# Mutating an antibody Fv against a LytTR family protein

The target was a LytTR family DNA-binding domain-containing protein from Bacillales.

Target sequence: MTVKTEDKTLFINPEDIDYIEGAEGKVNIHFNNESFKADYTLNELEEKLKVYGFYRCHRSYIINLQKVTEMITWSKNSYSIKIDGLENTFVPLSRNRVKEIQGYFNSHTVQFTEN

Starting Fv, numbered sequentially along each chain: VH: DVQLQESGPSLVKPSQTLSLTCSVTGDSIKLPVLSWIRKFPGNRLEYMGYVTLLGNTEYNPSLKSRISITRDTSKNQYYLDLNSVTTEDTATYYCANIYKGYWGQGTLVTVSA VL: DIVLTQSPATLSVTPGNSVSLSCRASQSIELDLHWYQQKSHESPRLLIKYASQLESGIPSRFRGRGRGTRFRLSINSVETEDFGMYFCQQAESPLLTFGGGTKLEIK

Predicted structure:
């Protein structure tokens, strides 16, 4: 997948992407502890990356299911996903997607944490 | 190690439904995506579609009216149903995770009266 | 649909010689082109991902190159174990497609 920085154009193997985050008008691809602006919408990336095992866990986030290590429950309405190698990153998980993704994680080496 | 294995009937009559099972075994994380591919006589490969562990599917448009790909996560099994088959559906059928390069051994299905 | 055209359909080679196989896409697929080997009665084996990235356990005599619409697979000093079918495959679109294949056979 091709992405641009201010100074160069890169190709990133889709399965190596850690997660994707969006705000209105901006979509950032997170790879190798760096952030790259994408020329795609979140909806476009959701469809393009579904075959690579990516999941739209929040209206503003897409995660690589292969890299998920932990799901954290903060409260009844507050959940986070942890991604391998990203110690300081907490990706939000929408409440309405919790049951669906828990079914996936029950048979993985994924830690469930309640704080 | 992850192993994929296709199973099902080797002979199906025209107009019937072809039904296959893919069983996933080994010391593995569940595959987030499972695909079905078939190889026709003459070595042409056709991507049929996929299912995610979350139940999302995408099908080849040429098959969309006849195909169903489903899963049972408690059994680590995935299923292919192809309705209203003809002799043109005779092929070797594979289940695979294409991006990790995991393929089953393939199962030949012959459609014949 | 993105059509992948492989050439030649059949390539005869004496072991020890080098060969090059071509794959052309009907539209740009950037680097999203992958190469498989399939021997008789076996499942496809992934050789190269993303045009040039050699898979683990694949001998270094296999090399891929290309970008956009034109791709090549090279085999330096072909060994007897290399004979069989070779397919390219794209994943730029959600509808994945395969090339028609190149048969590599002994001369």
């Amino acid at each position: 997948m091709t992405v641009k920085t201010e100074d160069k154009t890169l190709f990133i193997n889709p399965e190596d992407i850690d997660y994707i985050e969006g705000a209105e008008g901006k979509v950032n691809i997170h790879f190798n502890n760096e952030s790259f602006k994408a020329d795609y919408t979140l909806n476009e990336l959701e469809e393009k990356l579904k075959v690579y095992g990516f999941y739209r866990c929040h209206r503003s986030y897409i995660i690589n299911l292969q890299k998920v290590t932990e799901m954290i429950t903060w409260s009844k309405n507050s959940y986070s996903i942890k991604i391998d190698g990203l110690e300081n990153t907490f990706v939000p998980l929408s409440r309405n997607r919790v049951k669906e993704i828990q079914g996936y994680f029950n048979s993985h080496t994924v830690q469930f944490t309640e704080n | 190690d992850v192993q994929l294995q296709e199973s099902g009937p080797s002979l199906v009559k025209p107009s019937q439904t072809l039904s296959l099972t893919c069983s996933v075994t080994g010391d593995s994380i569940k595959l987030p995506v499972l695909s079905w591919i078939r190889k026709f006589p003459g070595n042409r490969l056709e991507y049929m579609g996929y299912v995610t562990l979350l139940g999302n599917t995408e099908y080849n448009p040429s098959l969309k009216s006849r195909i169903s790909i489903t899963r049972d996560t408690s059994k680590n099994q995935y299923y292919l149903d192809l309705n209203s088959v003809t002799t043109e559906d005779t092929a070797t059928y594979y289940c695979a995770n294409i991006y990790k390069g995991y393929w089953g051994q393939g199962t030949l299905v012959t459609v014949s009266a | 649909d993105i059509v992948l055209t492989q050439s030649p359909a059949t390539l005869s080679v004496t072991p020890g010689n080098s060969v090059s196989l071509s794959c052309r896409a009907s539209q740009s697929i950037e680097l999203d082109l992958h190469w498989y080997q399939q021997k008789s009665h076996e499942s496809p084996r992934l050789l190269i991902k993303y045009a040039s990235q050699l898979e683990s356990g694949i001998p270094s005599r296999f090399r891929g190159r290309g970008r956009g619409t034109r791709f090549r697979l090279s085999i330096n000093s072909v060994e007897t174990e290399d004979f069989g079918m070779y397919f390219c495959q794209q994943a730029e679109s959600p509808l994945l497609t395969f090339g028609g294949g190149t048969k590599l056979e002994i001369k």

All structures and outcomes here came from computational predictions of the interface, not from measurement.

## Heavy L54→N, light E30→D and light Y50→F

Relative to the starting design, this mutant was predicted to disfavor complex formation. Heavy L54 (CDR-H2) had rested against target Y55 and E100, light E30 (CDR-L1) had hydrogen-bonded to T2, and light Y50 (CDR-L2) to E15. The mutations removed a hydrophobic side chain, shortened an acid and deleted a hydroxyl, but no reliable pose emerged to show which mattered.

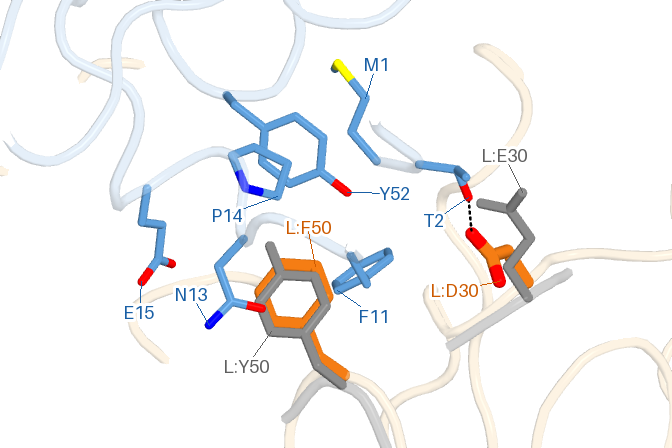
Light Y50→F and E30→D near target T2, F11 and E15, with old side chains gray, new ones orange and target residues blue. Each close-up shows one of several predicted models, with close polar atoms joined by dashes; the description keeps to bonds found in a majority of the models.

## Heavy Y50→F and T52→S

With these CDR-H2 mutations, predicted affinity held about level. Phenylalanine lay against target K50 and V51 as tyrosine had, suggesting that the ring sufficed in this pose. Heavy T52 had only grazed K50, so serine had little to lose. The starting design remained the incumbent.

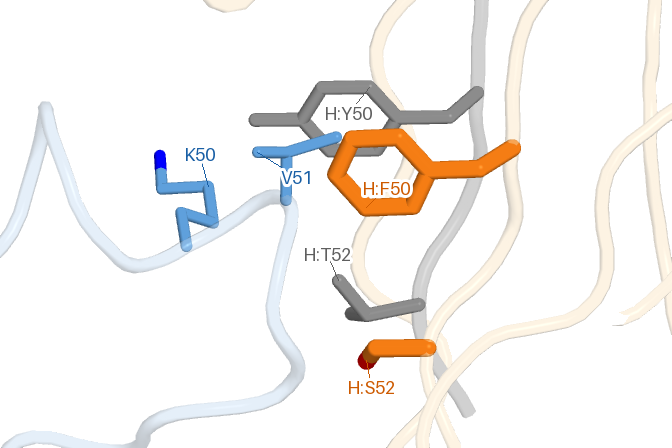
Heavy Y50→F and T52→S beside target K50 and V51.

## Heavy T57→A and E58→D

The predicted outcome for this CDR-H2 pair was a gain of affinity, and it became the incumbent. Heavy E58 had sat close to target E47, acid against acid, whereas the shorter aspartate made no lasting contact. Neither residue at heavy 57 engaged the target steadily. Relief of repulsion seemed the likeliest explanation, though the mutations were not separated.

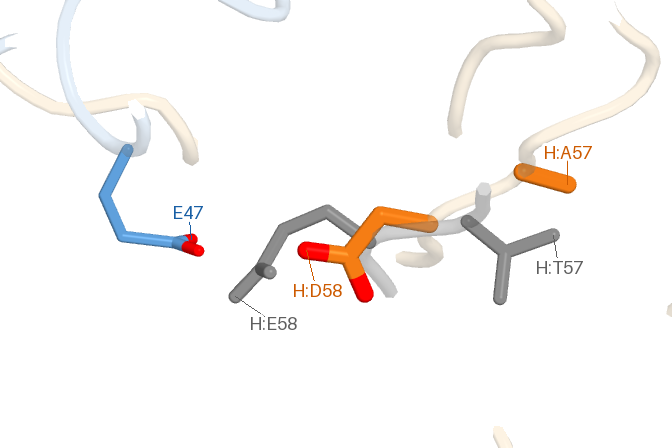
Heavy E58→D and T57→A near target E47.

## Light Q53→R

Relative to the incumbent, this CDR-L2 mutation favored complex formation in the model and was kept. Glutamine had hydrogen-bonded to target N13; arginine instead lay against F11, an aromatic partner well suited to its long, flat-ended side chain. The pose also shifted: heavy L53 reached target L65 and Q66, heavy P32 moved from G53 and Q66 to Y52, and light D32 lost its hydrogen bond to Y52. The benefit may therefore have been spread across the interface.

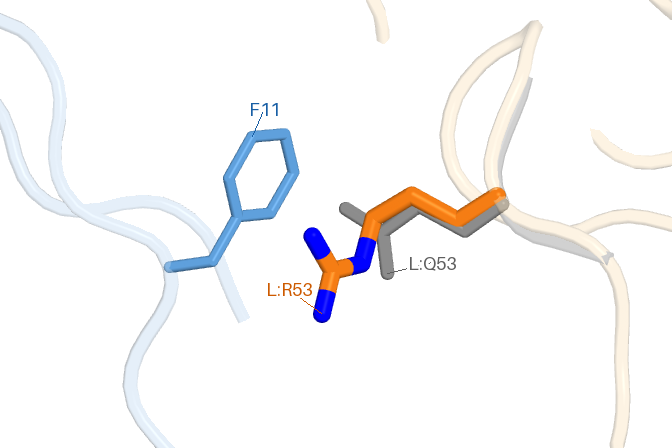
Light Q53→R beside target F11, with the old binder laid onto the new pose.

## Heavy L54→K, heavy K100→N and light E30→D

Predicted affinity fell sharply for this mutant, which had no dependable pose. In the incumbent, heavy L54 nestled against target Y55, L65 and Y104, a poor setting for a charge. Heavy K100 (CDR-H3) now formed a salt bridge with target E15, and light E30 another with K4. Neutralizing the lysine and shortening the acid could have cost both.

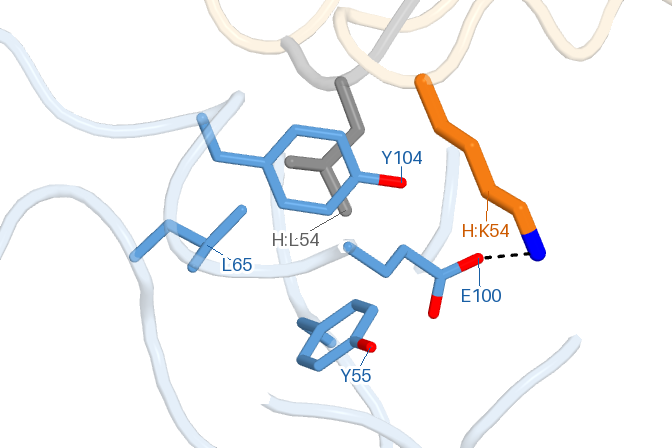
Heavy L54→K among target Y55, L65, E100 and Y104.

## Heavy K30→R, heavy N56→K and light S93→T

For these three, the prediction was a gain of affinity, and all were carried forward. In CDR-H1, heavy K30 had merely brushed target Q66, while arginine lay against H108 and hydrogen-bonded to it and to the S107 backbone. In CDR-H2, heavy K56 turned a glancing contact with target E100 into a salt bridge. Heavy Y50 also gained a hydrogen bond to target K50. Light 93 (CDR-L3) made no steady contact before or after, so the two basic residues were the more plausible contributors.

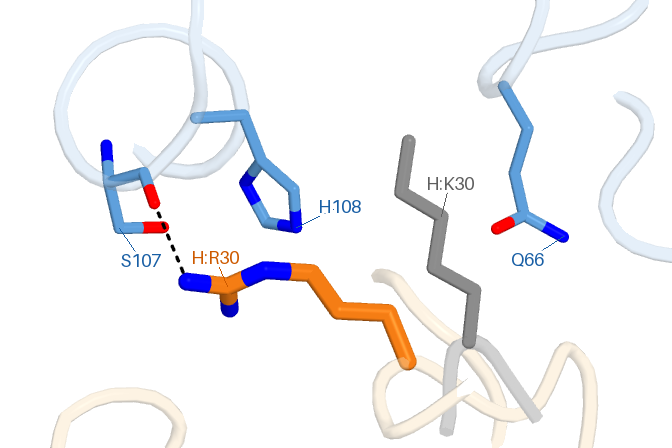
Heavy K30→R near target Q66, S107 and H108.

## Heavy R30→T, heavy Y99→V and light R53→I

Against the new incumbent, this combination was predicted to disfavor the complex strongly. Heavy R30 had reached target S107 and H108, heavy Y99 (CDR-H3) had covered V51 and Y52, and light R53 had leaned on F11. The shorter, β-branched replacements probably lacked the reach, although no trustworthy pose was available to check.

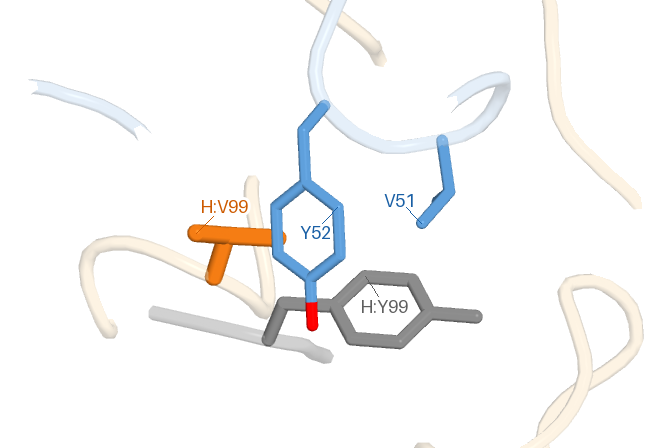
Heavy Y99→V beside target V51 and Y52.

## Heavy P32→R, heavy Y50→T and light R53→V

Modelled affinity worsened greatly, and the binder could not be placed with confidence. Heavy P32 (CDR-H1) had sat against target Y52, where arginine may have been too bulky. Threonine removed the ring facing target K50 and V51, and valine the long side chain facing F11. Any of these could have contributed.

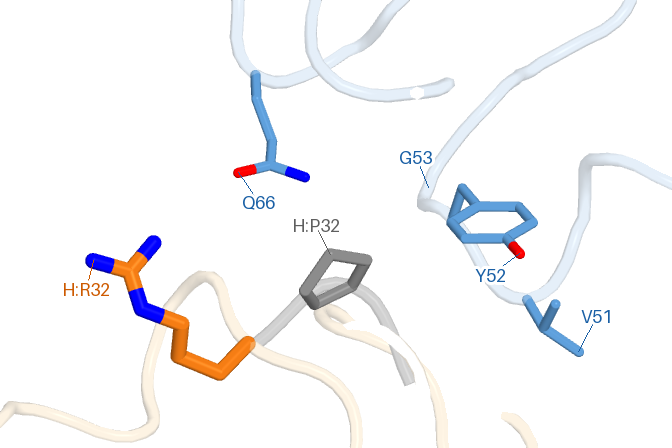
Heavy P32→R near target V51, Y52, G53 and Q66.

## Heavy L53→S and light L31→I

The predicted result was a large loss of affinity, with no convincing pose. Heavy L53 (CDR-H2) had fitted among target G53, L65, Q66 and Y104, a space that small, polar serine would presumably leave underfilled. Light L31 (CDR-L1) had touched target F11, and isoleucine kept its hydrophobicity while changing its shape.

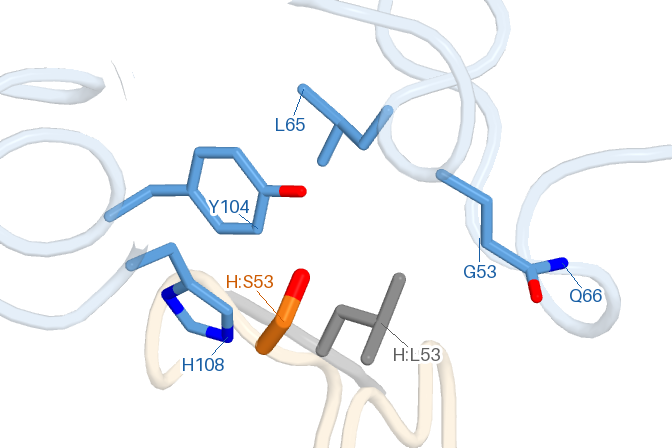
Heavy L53→S among target G53, L65, Q66, Y104 and H108.

## Heavy P32→T and Y50→I

Compared with the incumbent, this pair strongly disfavored the modelled complex. Threonine kept proline's contact with target Y52, added G53 and Q66, and hydrogen-bonded to the V51 backbone. Isoleucine retained V51 but lost both the packing and the hydrogen bond with target K50, and heavy L53 left Q66. The new contacts apparently did not compensate.

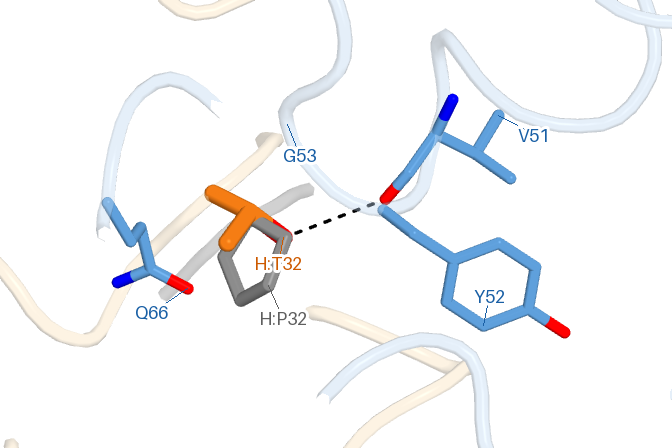
Heavy P32→T beside target V51, Y52, G53 and Q66.

## Heavy Y50→M

With this mutation alone, predicted affinity dropped steeply. Methionine still touched target K50 but lost the hydrogen bond and the V51 contact, while heavy L53 slipped off G53 and Q66. A new salt bridge from heavy D58 to target K50 did not rescue it. The rigid ring probably helped seat CDR-H2.

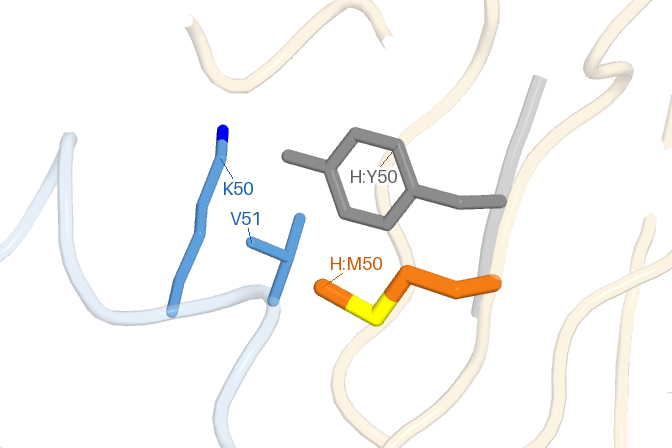
Heavy Y50→M beside target K50 and V51.

## Heavy Y99→L and light R53→T

For this mutant, the calculation gave a large loss of affinity and no reliable pose. Leucine offered hydrophobicity without the broad face that tyrosine had presented to target V51 and Y52, and threonine was probably too short to replace arginine against F11.

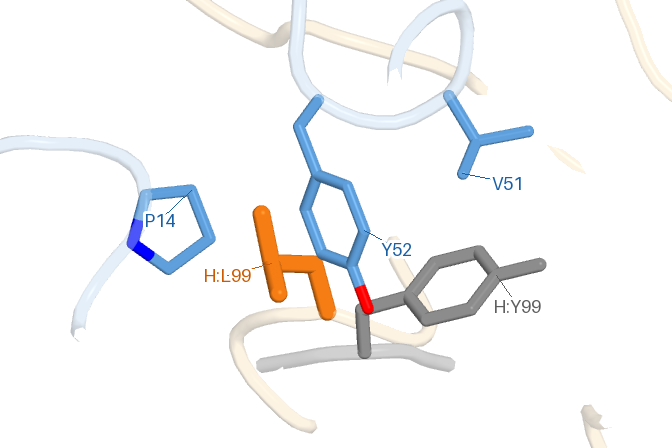
Heavy Y99→L near target P14, V51 and Y52, with the mutant laid onto the earlier design's pose.

## Heavy Y99→T

Relative to the incumbent, this single mutation was predicted to disfavor binding strongly. Threonine kept target Y52 but lost V51, and the pose shifted. Heavy Y50 lost its hydrogen bond to target K50, heavy L53 left G53 and Q66, and heavy D58 paired with K50 but came close to the like-charged E47. The large ring thus appeared to position the binder as well as pack.

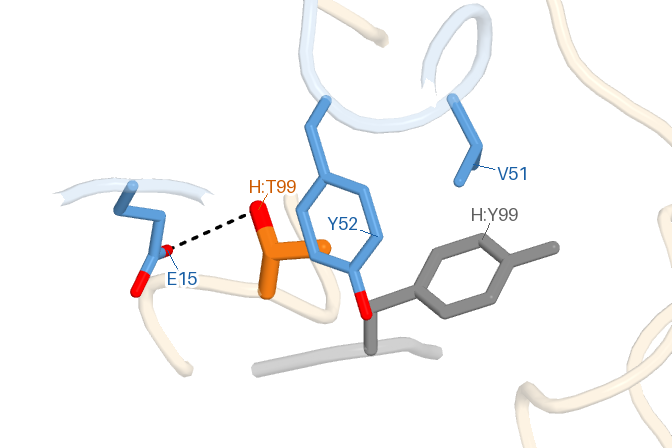
Heavy Y99→T near target E15, V51 and Y52.

## Heavy K56→L and light Y50→F

Computed affinity was much worse for this pair. Leucine only skimmed target E100, where lysine had made a salt bridge. Phenylalanine stayed against target M1 and F11 but lost T2 and tyrosine's hydrogen bond to the M1 backbone. Each mutation removed a polar interaction, and their shares could not be separated.

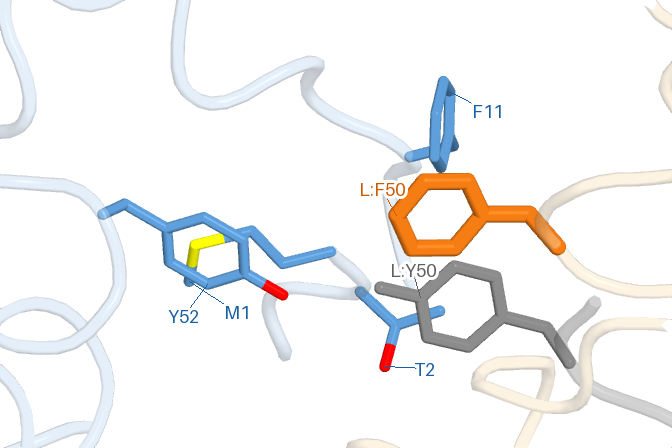
Light Y50→F beside target M1, T2, F11 and Y52.

## Heavy L54→R and Y99→I

The predicted outcome was a severe loss of affinity, with the pose left uncertain. Arginine put a charge where leucine had met target Y55, L65 and Y104, and isoleucine removed the ring over V51 and Y52. Judging from heavy Y99→T, losing that ring might have been enough.

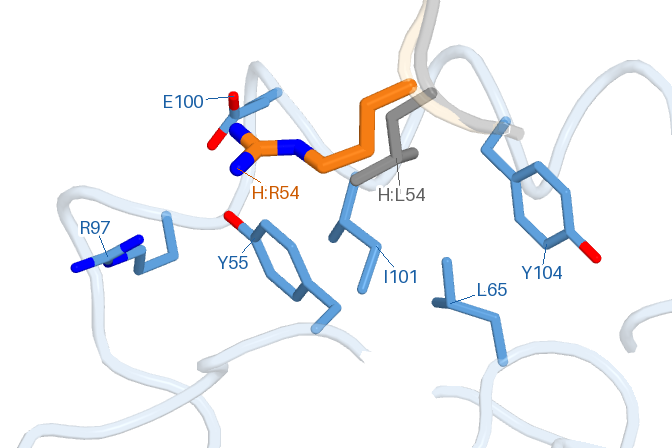
Heavy L54→R near target Y55, L65, E100 and Y104, with the mutant laid onto the earlier design's pose.

## Heavy Y50→F and L54→V

Against the incumbent, these mutations were predicted to weaken the complex greatly. Phenylalanine still lay on target K50 and V51, but tyrosine now had a hydrogen bond to lose, unlike in the earlier Y50→F mutant. Valine kept target Y55 and L65 and traded Y104 for I101. The pose shifted, bringing heavy K56 near the like-charged target R97. Either mutation could have started that movement.

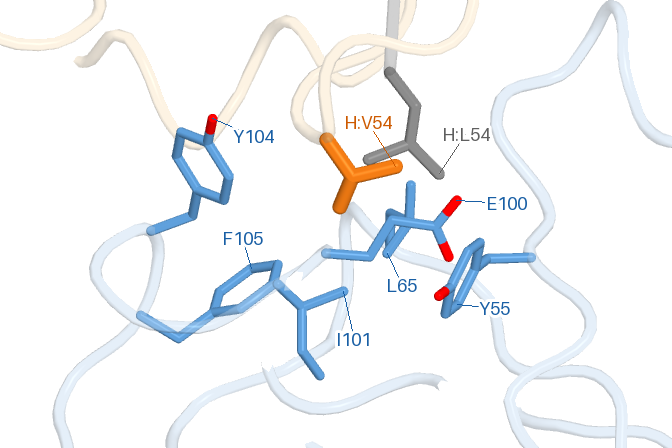
Heavy L54→V among target Y55, L65, I101 and Y104.

## What this target wants from a binder

The best design carried heavy K30→R, N56→K, T57→A and E58→D with light Q53→R and S93→T. It was predicted to bind far better than the starting Fv, through a confidently modelled interface.

Final sequence: VH: DVQLQESGPSLVKPSQTLSLTCSVTGDSIRLPVLSWIRKFPGNRLEYMGYVTLLGKADYNPSLKSRISITRDTSKNQYYLDLNSVTTEDTATYYCANIYKGYWGQGTLVTVSA VL: DIVLTQSPATLSVTPGNSVSLSCRASQSIELDLHWYQQKSHESPRLLIKYASRLESGIPSRFRGRGRGTRFRLSINSVETEDFGMYFCQQAETPLLTFGGGTKLEIK

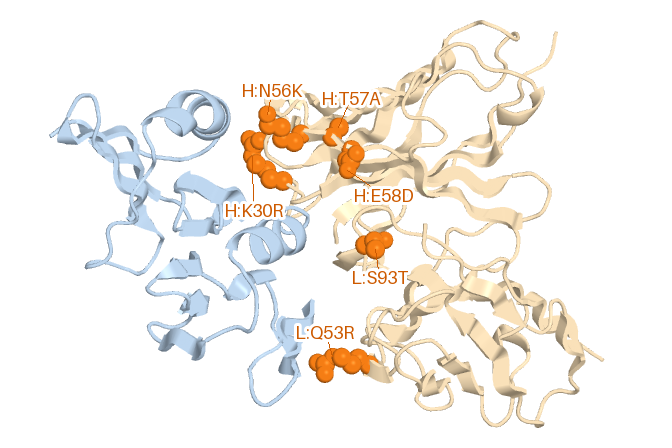
The final complex, with the target pale blue, the binder pale orange and side chains that differ from the start as orange spheres.

The predictions favored tyrosines at heavy 50 and 99, flanking target V51 and reaching K50 and Y52 respectively, and arginine at light 53 against F11. Each position had support from a single mutation.

Less directly, from combined mutants, they favored leucines at heavy 53 and 54 against the target's L65 and Y104 patch, proline at heavy 32 against Y52, and leucine at light 31 and tyrosine at light 50 against F11, the latter also bonding to the M1 backbone. Around this packing they favored long, charged side chains: heavy R30 toward target S107 and H108, heavy K56 toward E100, heavy K100 toward E15 and light E30 toward K4.

They argued against replacing either heavy-chain ring with a nonaromatic residue, putting polar or charged groups in place of the CDR-H2 leucines, giving up established salt bridges, or extending an acid toward target E47.